# Minibinder design review: a Variovorax glycoside hydrolase

The target was a glycoside hydrolase family protein from unclassified Variovorax.

Target sequence: MANENMSMSASGRAELRRREDVRLQYYNDLANNCTFGVGALAHHGPCTAEELVRPVTAAQVDAQLAARLHTAEAGVRRHVNRQTLTQAQFDALVSYTFNLGVRGARSVLDAANRGADADVVTHMNNNVFVRPRDAQGRRLRAIRSQGLANRRLEETAPFRPTQPNTRPAR

Starting binder: MSKVKKMLRLLVEDKKGELKAAPSPEEAILKFFELVDIAEENAGEEVDDEEWNEVKSEVVEIAQ

Here is the predicted structure of the unmutated complex.
């Protein structure tokens, strides 16, 4: 199958780590479950006082990222099996899938599997909204996030035709 | 499928014509988020991120 032996490049993994806002701490998520690092469940119910001050090591974060990366890579390999991807394209799809989950990335993965690069770009660029939370944890109206738009610009680059002088920085 | 996700899918189907008629895909997505707000309020629970991203990707298909 196309792409069955691909994995994210070292440079792709470095960029993914930069894009993800890692927490070196324990915290209570919105379901009041004790969580740490990059969204890893520690246990049901709230963190103890000791957990809230317990450090989260880089090794723990690396393990969480590796597990989620493995899932995203497997999703891309499984759903994009009829079109050979460049390394840059594979890295971009993994980054997008890591961000949205395999189910949330399906429209993009299906477009990539058809070789429909313009559709990949369009579908990625439409996914630039966040639903922020107020101080009480309540969801607010969706707003356009410039941070997500910048991420999508990076992620779409391998699927866009040759670009004249574009604005994105390294 | 969660109760709130089922409600969200029903709302998207009910408003499919309005989503298709949106002046741009961005406006369709903003309308979609209004439907998410309605679904959460009515169900009394939140749609998790993967759930609403999945339905949002379907809305993107509708708006094209």
């Amino acid at each position: 199958m196309a792409n069955e032996n691909m994995s994210m490049s070292a440079s792709g993994r470095a960029e993914l780590r930069r894009r993800e806002d890692v927490r070196l701490q324990y915290y209570n998520d919105l379901a009041n479950n004790c969580t740490f690092g990059v969204g890893a469940l520690a246990h049901h119910g709230p963190c103890t006082a000791e957990e809230l001050v317990r450090p989260v090591t880089a090794a723990q974060v690396d393990a969480q990222l590796a597990a989620r990366l493995h899932t995203a890579e497997a999703g891309v390999r499984r759903h994009v099996n009829r079109q050979t991807l460049t390394q840059a394209q594979f890295d971009a799809l993994v980054s997008y899938t890591f961000n949205l989950g395999v189910r949330g990335a399906r429209s993009v993965l299906d477009a990539a599997n058809r070789g429909a690069d313009a559709d990949v770009v369009t579908h990625m660029n439409n996914n630039v909204f966040v639903r922020p939370r107020d101080a009480q944890g309540r969801r607010l109206r969706a707003i356009r996030s410039q941070g997500l738009a910048n991420r999508r610009l990076e992620e779409t680059a391998p699927f866009r035709p040759t670009q004249p002088n574009t604005r994105p920085a390294r | 499928m969660s109760k709130v996700k089922k409600m969200l899918r029903l709302l998207v189907e009910d408003k499919k014509g309005e989503l298709k008629a949106a002046p741009s895909p961005e406006e369709a997505i903003l309308k979609f988020f209004e439907l998410v707000d309605i679904a959460e309020e009515n169900a009394g629970e939140e749609v998790d991120d993967e759930e609403w991203n999945e339905v949002k990707s379907e809305v993107v298909e509708i708006a094209q």

Every structure and every effect on binding here was predicted by computation, not measured.

## Round 1

Modelling of V36->T in binder helix 2 indicated essentially unaltered binding. Valine and the similarly sized threonine both only grazed target R131, so the hydroxyl apparently had little to offer. The starting design remained the baseline.

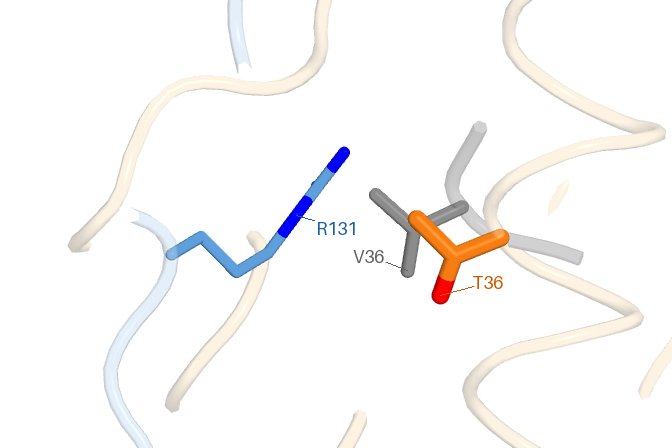
V36->T beside target R131, with the old side chain gray, the new one orange and the target blue. The close-ups each come from a single predicted structure, whose polar contacts are dashed; a bond that most other predictions lack is treated as absent in the text.

## Round 2

Compared with the baseline, I29->K and F33->E in helix 2, with N53->K in helix 3, produced looser predicted binding. Binder I29 had packed against target N126 and F129, and binder F33 against target F129, R131 and A142. The variant could not be placed reliably. Charging this hydrophobic patch was a plausible cause, though no substitution was isolated.

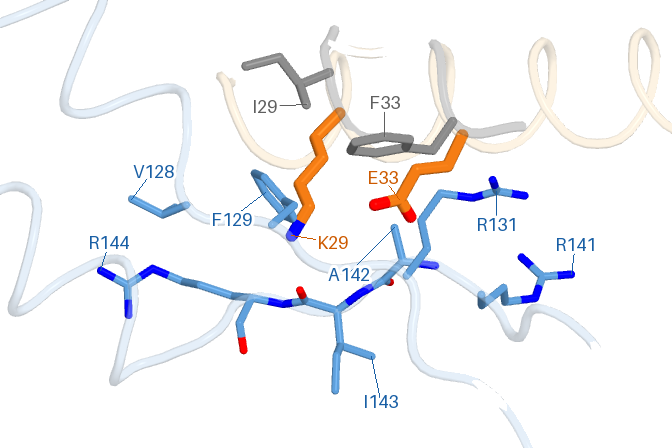
F33->E and I29->K, overlaid on the earlier pose, near target F129, R131 and A142.

## Round 3

The D37->S, N53->S mutant was expected to bind less avidly than the baseline. Binder D37 in helix 2 had formed a salt bridge with target R131, while binder N53 had brushed target L100, G104 and N127. With no dependable pose, the loss could not be assigned to either serine.

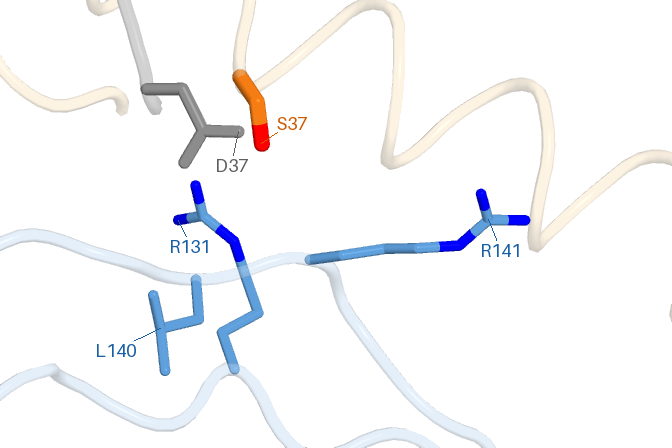
D37->S near target R131, L140 and R141.

## Round 4

Against the baseline, the E46->M, N53->K variant lost on predicted affinity. Its placement was uncertain. Methionine could not keep the salt bridge from binder loop residue E46 to target R133, and lysine added positive charge facing an arginine-rich surface. Either could have hurt.

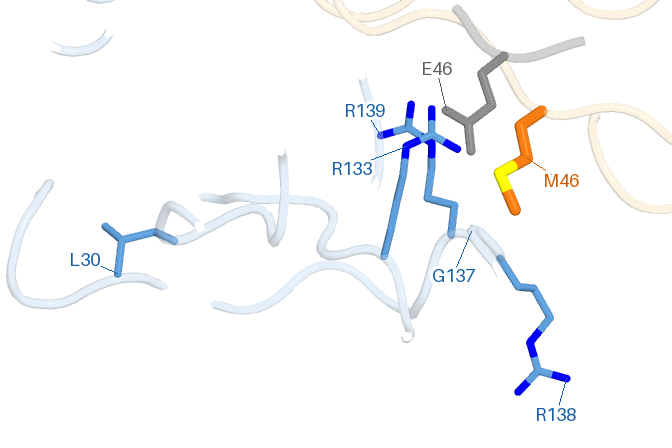
E46->M near target R133, R138 and R139.

## Round 5

For E34->D in helix 2, with D49->V and E50->R in helix 3, the computed result was about equivalent to the baseline. The helix 3 substitutions gave up salt bridges to target R139 and R103, respectively. Possibly in compensation, binder D34 paired with target R141, while binder E40 and the V47 backbone engaged target R139. None of these substitutions was carried forward.

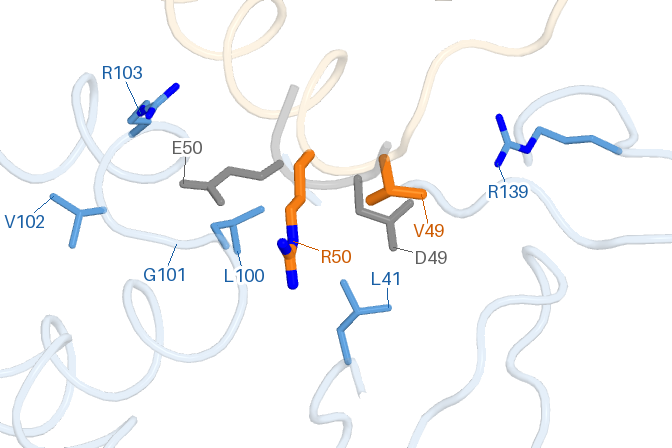
E50->R and D49->V near target R103 and R139.

## Round 6

The model indicated greatly improved binding for V60->I in helix 3. Valine had rested against target H123, whereas isoleucine also reached N126 and N127, suggesting that its extra carbon filled spare room. Elsewhere, binder E40 and V47 engaged target R139, and binder S57 hydrogen-bonded to the backbone of target G104. This became the baseline.

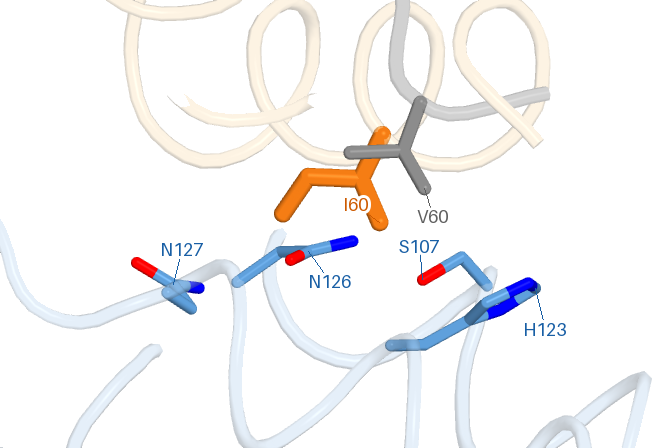
V60->I among target S107, H123, N126 and N127.

## Round 7

F33->T, K56->N and S57->K together produced far looser predicted binding than the baseline. No reliable pose emerged. In binder helix 3, K56 had hydrogen-bonded to target N127, and S57 to target G104 and S107. Disturbing those bonds while removing the binder's F33 ring probably cost too much at once.

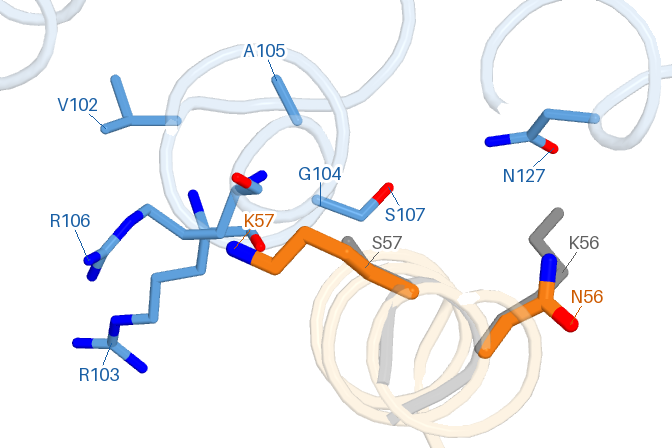
S57->K and K56->N, overlaid on the earlier pose, near target G104, S107 and N127.

## Round 8

The helix 2 mutant carrying P25->I and D37->F was expected to bind more avidly than the baseline. Binder I25 lay against target N126, as proline had. Binder F37 surrendered the salt bridge to target R131 and found no steady partner. However, binder I29, E46 and E50 gained packing against target N126, R139 and R103, respectively, which may have outweighed the contacts lost. Both substitutions entered the baseline, their separate contributions unknown.

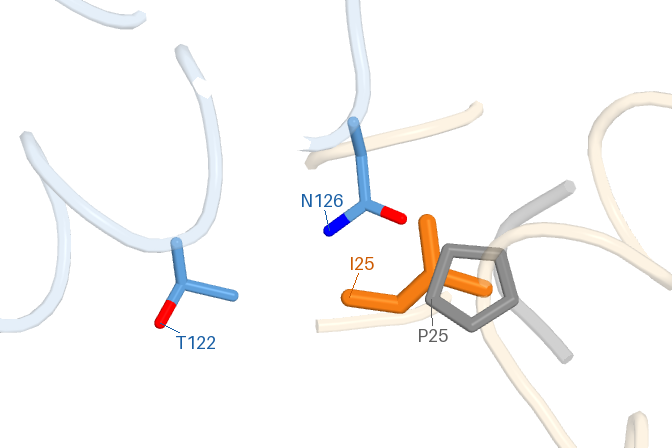
P25->I near target T122 and N126.

## Round 9

Against the baseline, I38->D in helix 2 with W52->F in helix 3 lost heavily on predicted affinity. Binder W52 had spanned target F129, V130, R131 and A142. Phenylalanine reached only R131, and the binder shifted. The smaller ring was a likely cause, but aspartate at 38, though it made no steady target contact, might also have destabilized the binder.

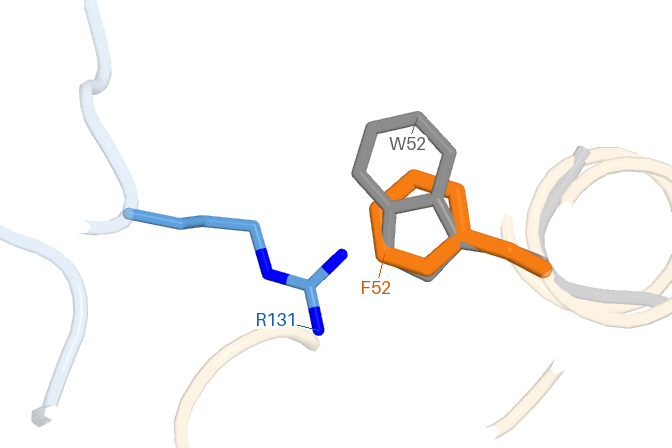
W52->F beside target R131, with the old binder overlaid on the new pose.

## Round 10

For I38->D with N53->A, the computed result was far worse than the baseline. Binder A53 lost asparagine's light contact with target L100 and G104, while binder D38 only grazed target R141. The binder moved, breaking its D49 salt bridge to target R139. The small local changes did not explain so large a loss.

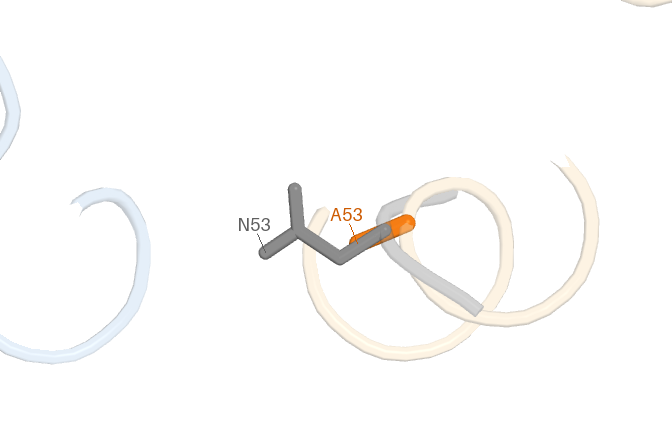
N53->A, with the old binder overlaid on the new pose and no target residue near enough to draw.

## Round 11

Modelling of F33->Y alone indicated severely impaired binding. Binder F33 had nestled against target F129 and A142, and the variant had no trustworthy pose. The added hydroxyl was presumably hard to accommodate in that nonpolar contact.

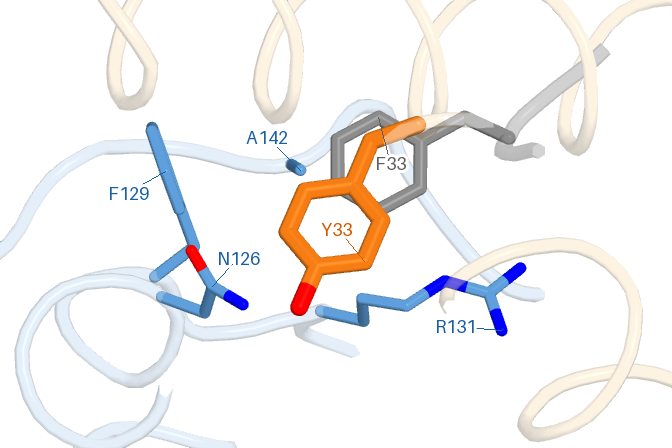
F33->Y among target N126, F129, R131 and A142.

## Round 12

Compared with the baseline, L30->E, I38->D and N53->A produced much looser predicted binding. Binder E30 in helix 2 gained packing against target F129, while the other two new residues had no steady partner. Binder W52 lost its hold on target F129, V130 and A142, an indirect change that may explain the decline.

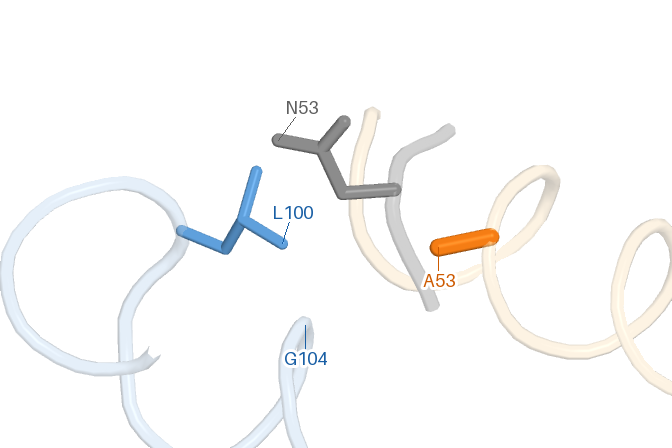
N53->A near target L100 and G104.

## Round 13

The L30->E, N53->A mutant was expected to bind far less avidly than the baseline, even with binder I38 intact. Binder E30 had no steady contact, and A53 only skimmed target G104. Binder E46 lost packing against target R139, and binder Q64 its hydrogen bond to target D119. Every variant replacing binder N53 had fared worse, suggesting a role its sparse contacts did not reveal.

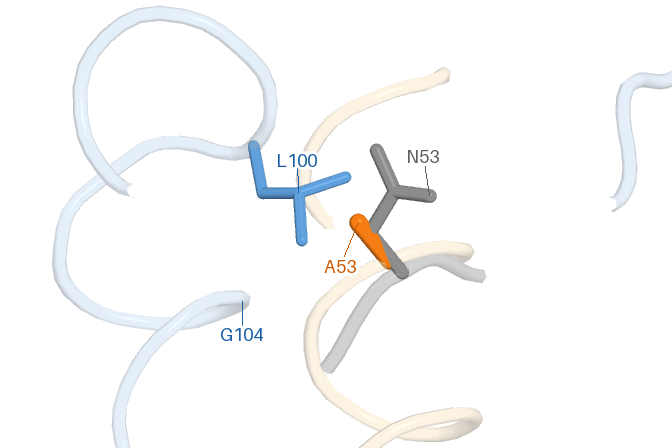
N53->A beside target L100 and G104.

## Round 14

Against the baseline, the F33->Y, E34->D variant lost badly on predicted affinity. It could not be placed with confidence. Binder E34 had no steady contact to lose, and tyrosine alone had been similarly damaging, so disturbed packing at target F129 and A142 was the simplest explanation.

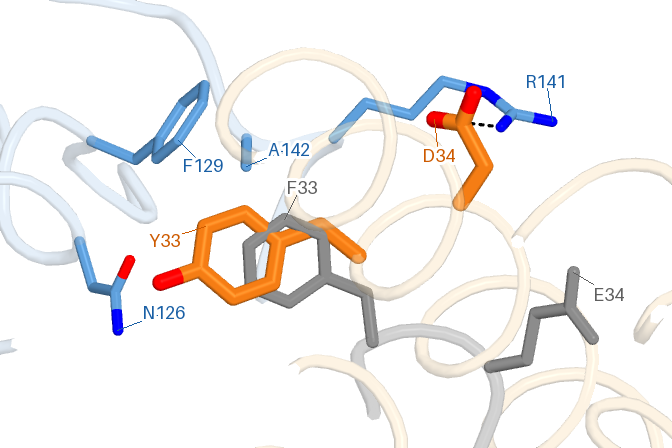
F33->Y and E34->D near target F129, R141 and A142.

## Round 15

For the reversion I60->V, the computed result was far worse than the baseline. Isoleucine had packed against target H123 and N127, but valine merely brushed N126. The binder shifted, and its W52 left target F129 and V130. As in round 6, one carbon appeared to help seat the whole interface.

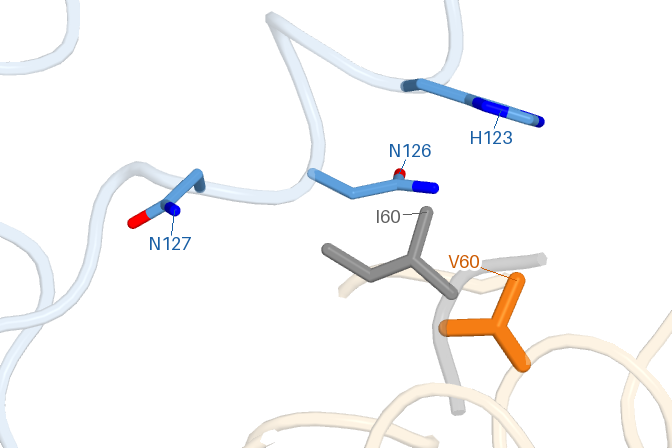
I60->V near target H123, N126 and N127.

## Round 16

The model indicated impaired binding for F33->Y with I38->D. Here binder Y33 did pack against target F129, R131 and A142, while binder D38 had no steady partner. Binder W52 lost contact with target F129, so tyrosine may have fitted only at a neighbor's expense. The contacts did not explain why the loss was milder than with tyrosine alone.

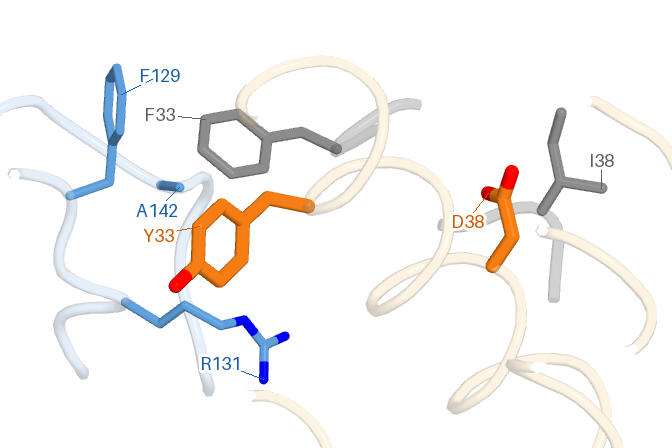
F33->Y and I38->D with target F129, R131 and A142.

## Round 17

Compared with the baseline, L30->E, E34->D and E58->L produced tighter predicted binding. Binder positions 30 and 34, one helical turn apart and previously without steady contacts, both formed salt bridges with target R141, and E30 added a backbone hydrogen bond. In helix 3, binder L58 lost glutamate's faint contact with target S107. The paired acids were a plausible source of the gain, since neither had appeared in an improved variant without the other, but leucine's share was not isolated. All three substitutions were kept.

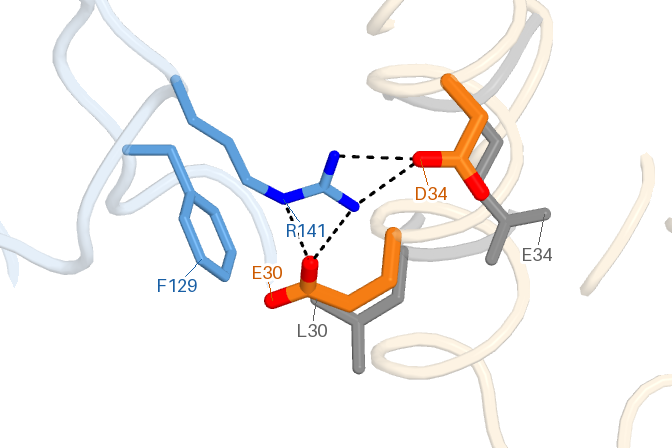
L30->E and E34->D near target F129 and R141.

## The final design and what the target favors

The best design came from round 17 and was predicted to bind far better than the start. It carried P25->I, L30->E, E34->D, D37->F, E58->L and V60->I.

Final binder: MSKVKKMLRLLVEDKKGELKAAPSIEEAIEKFFDLVFIAEENAGEEVDDEEWNEVKSLVIEIAQ

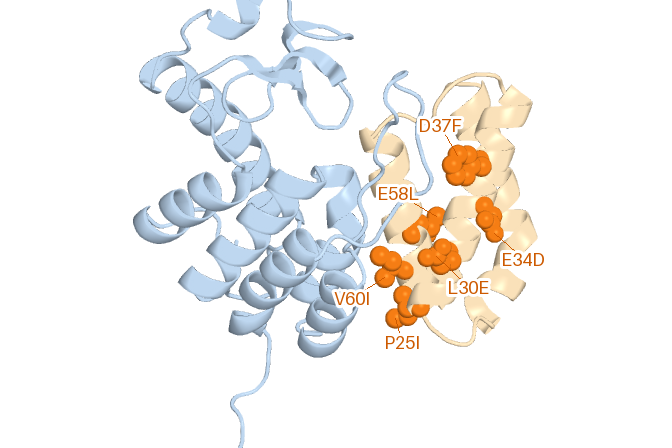
The final complex, with the target pale blue, the binder pale orange and side chains changed from the start as orange spheres.

The predictions favored a closely fitted hydrophobic center. The clearest evidence supported isoleucine at binder position 60, against target H123, N126 and N127, and phenylalanine at binder position 33, against target F129 and A142. Binder W52 covered the same target loop, and binder I25 and I29 met target N126.

Around that center, the models favored acids facing arginines: binder E30 and D34 at target R141, binder E40 at target R131, binder E46 and D49 at target R139, and binder E50, E51 and E54 at target R103. Some salt bridges appeared exchangeable. Binder K56, S57 and Q64 supplied hydrogen bonds along helix 3.

The predictions argued against valine at binder position 60 and tyrosine at 33. Less directly, because these were only tried in combination, they discouraged shrinking W52, replacing N53, or putting charge at binder positions 29, 33 and 38.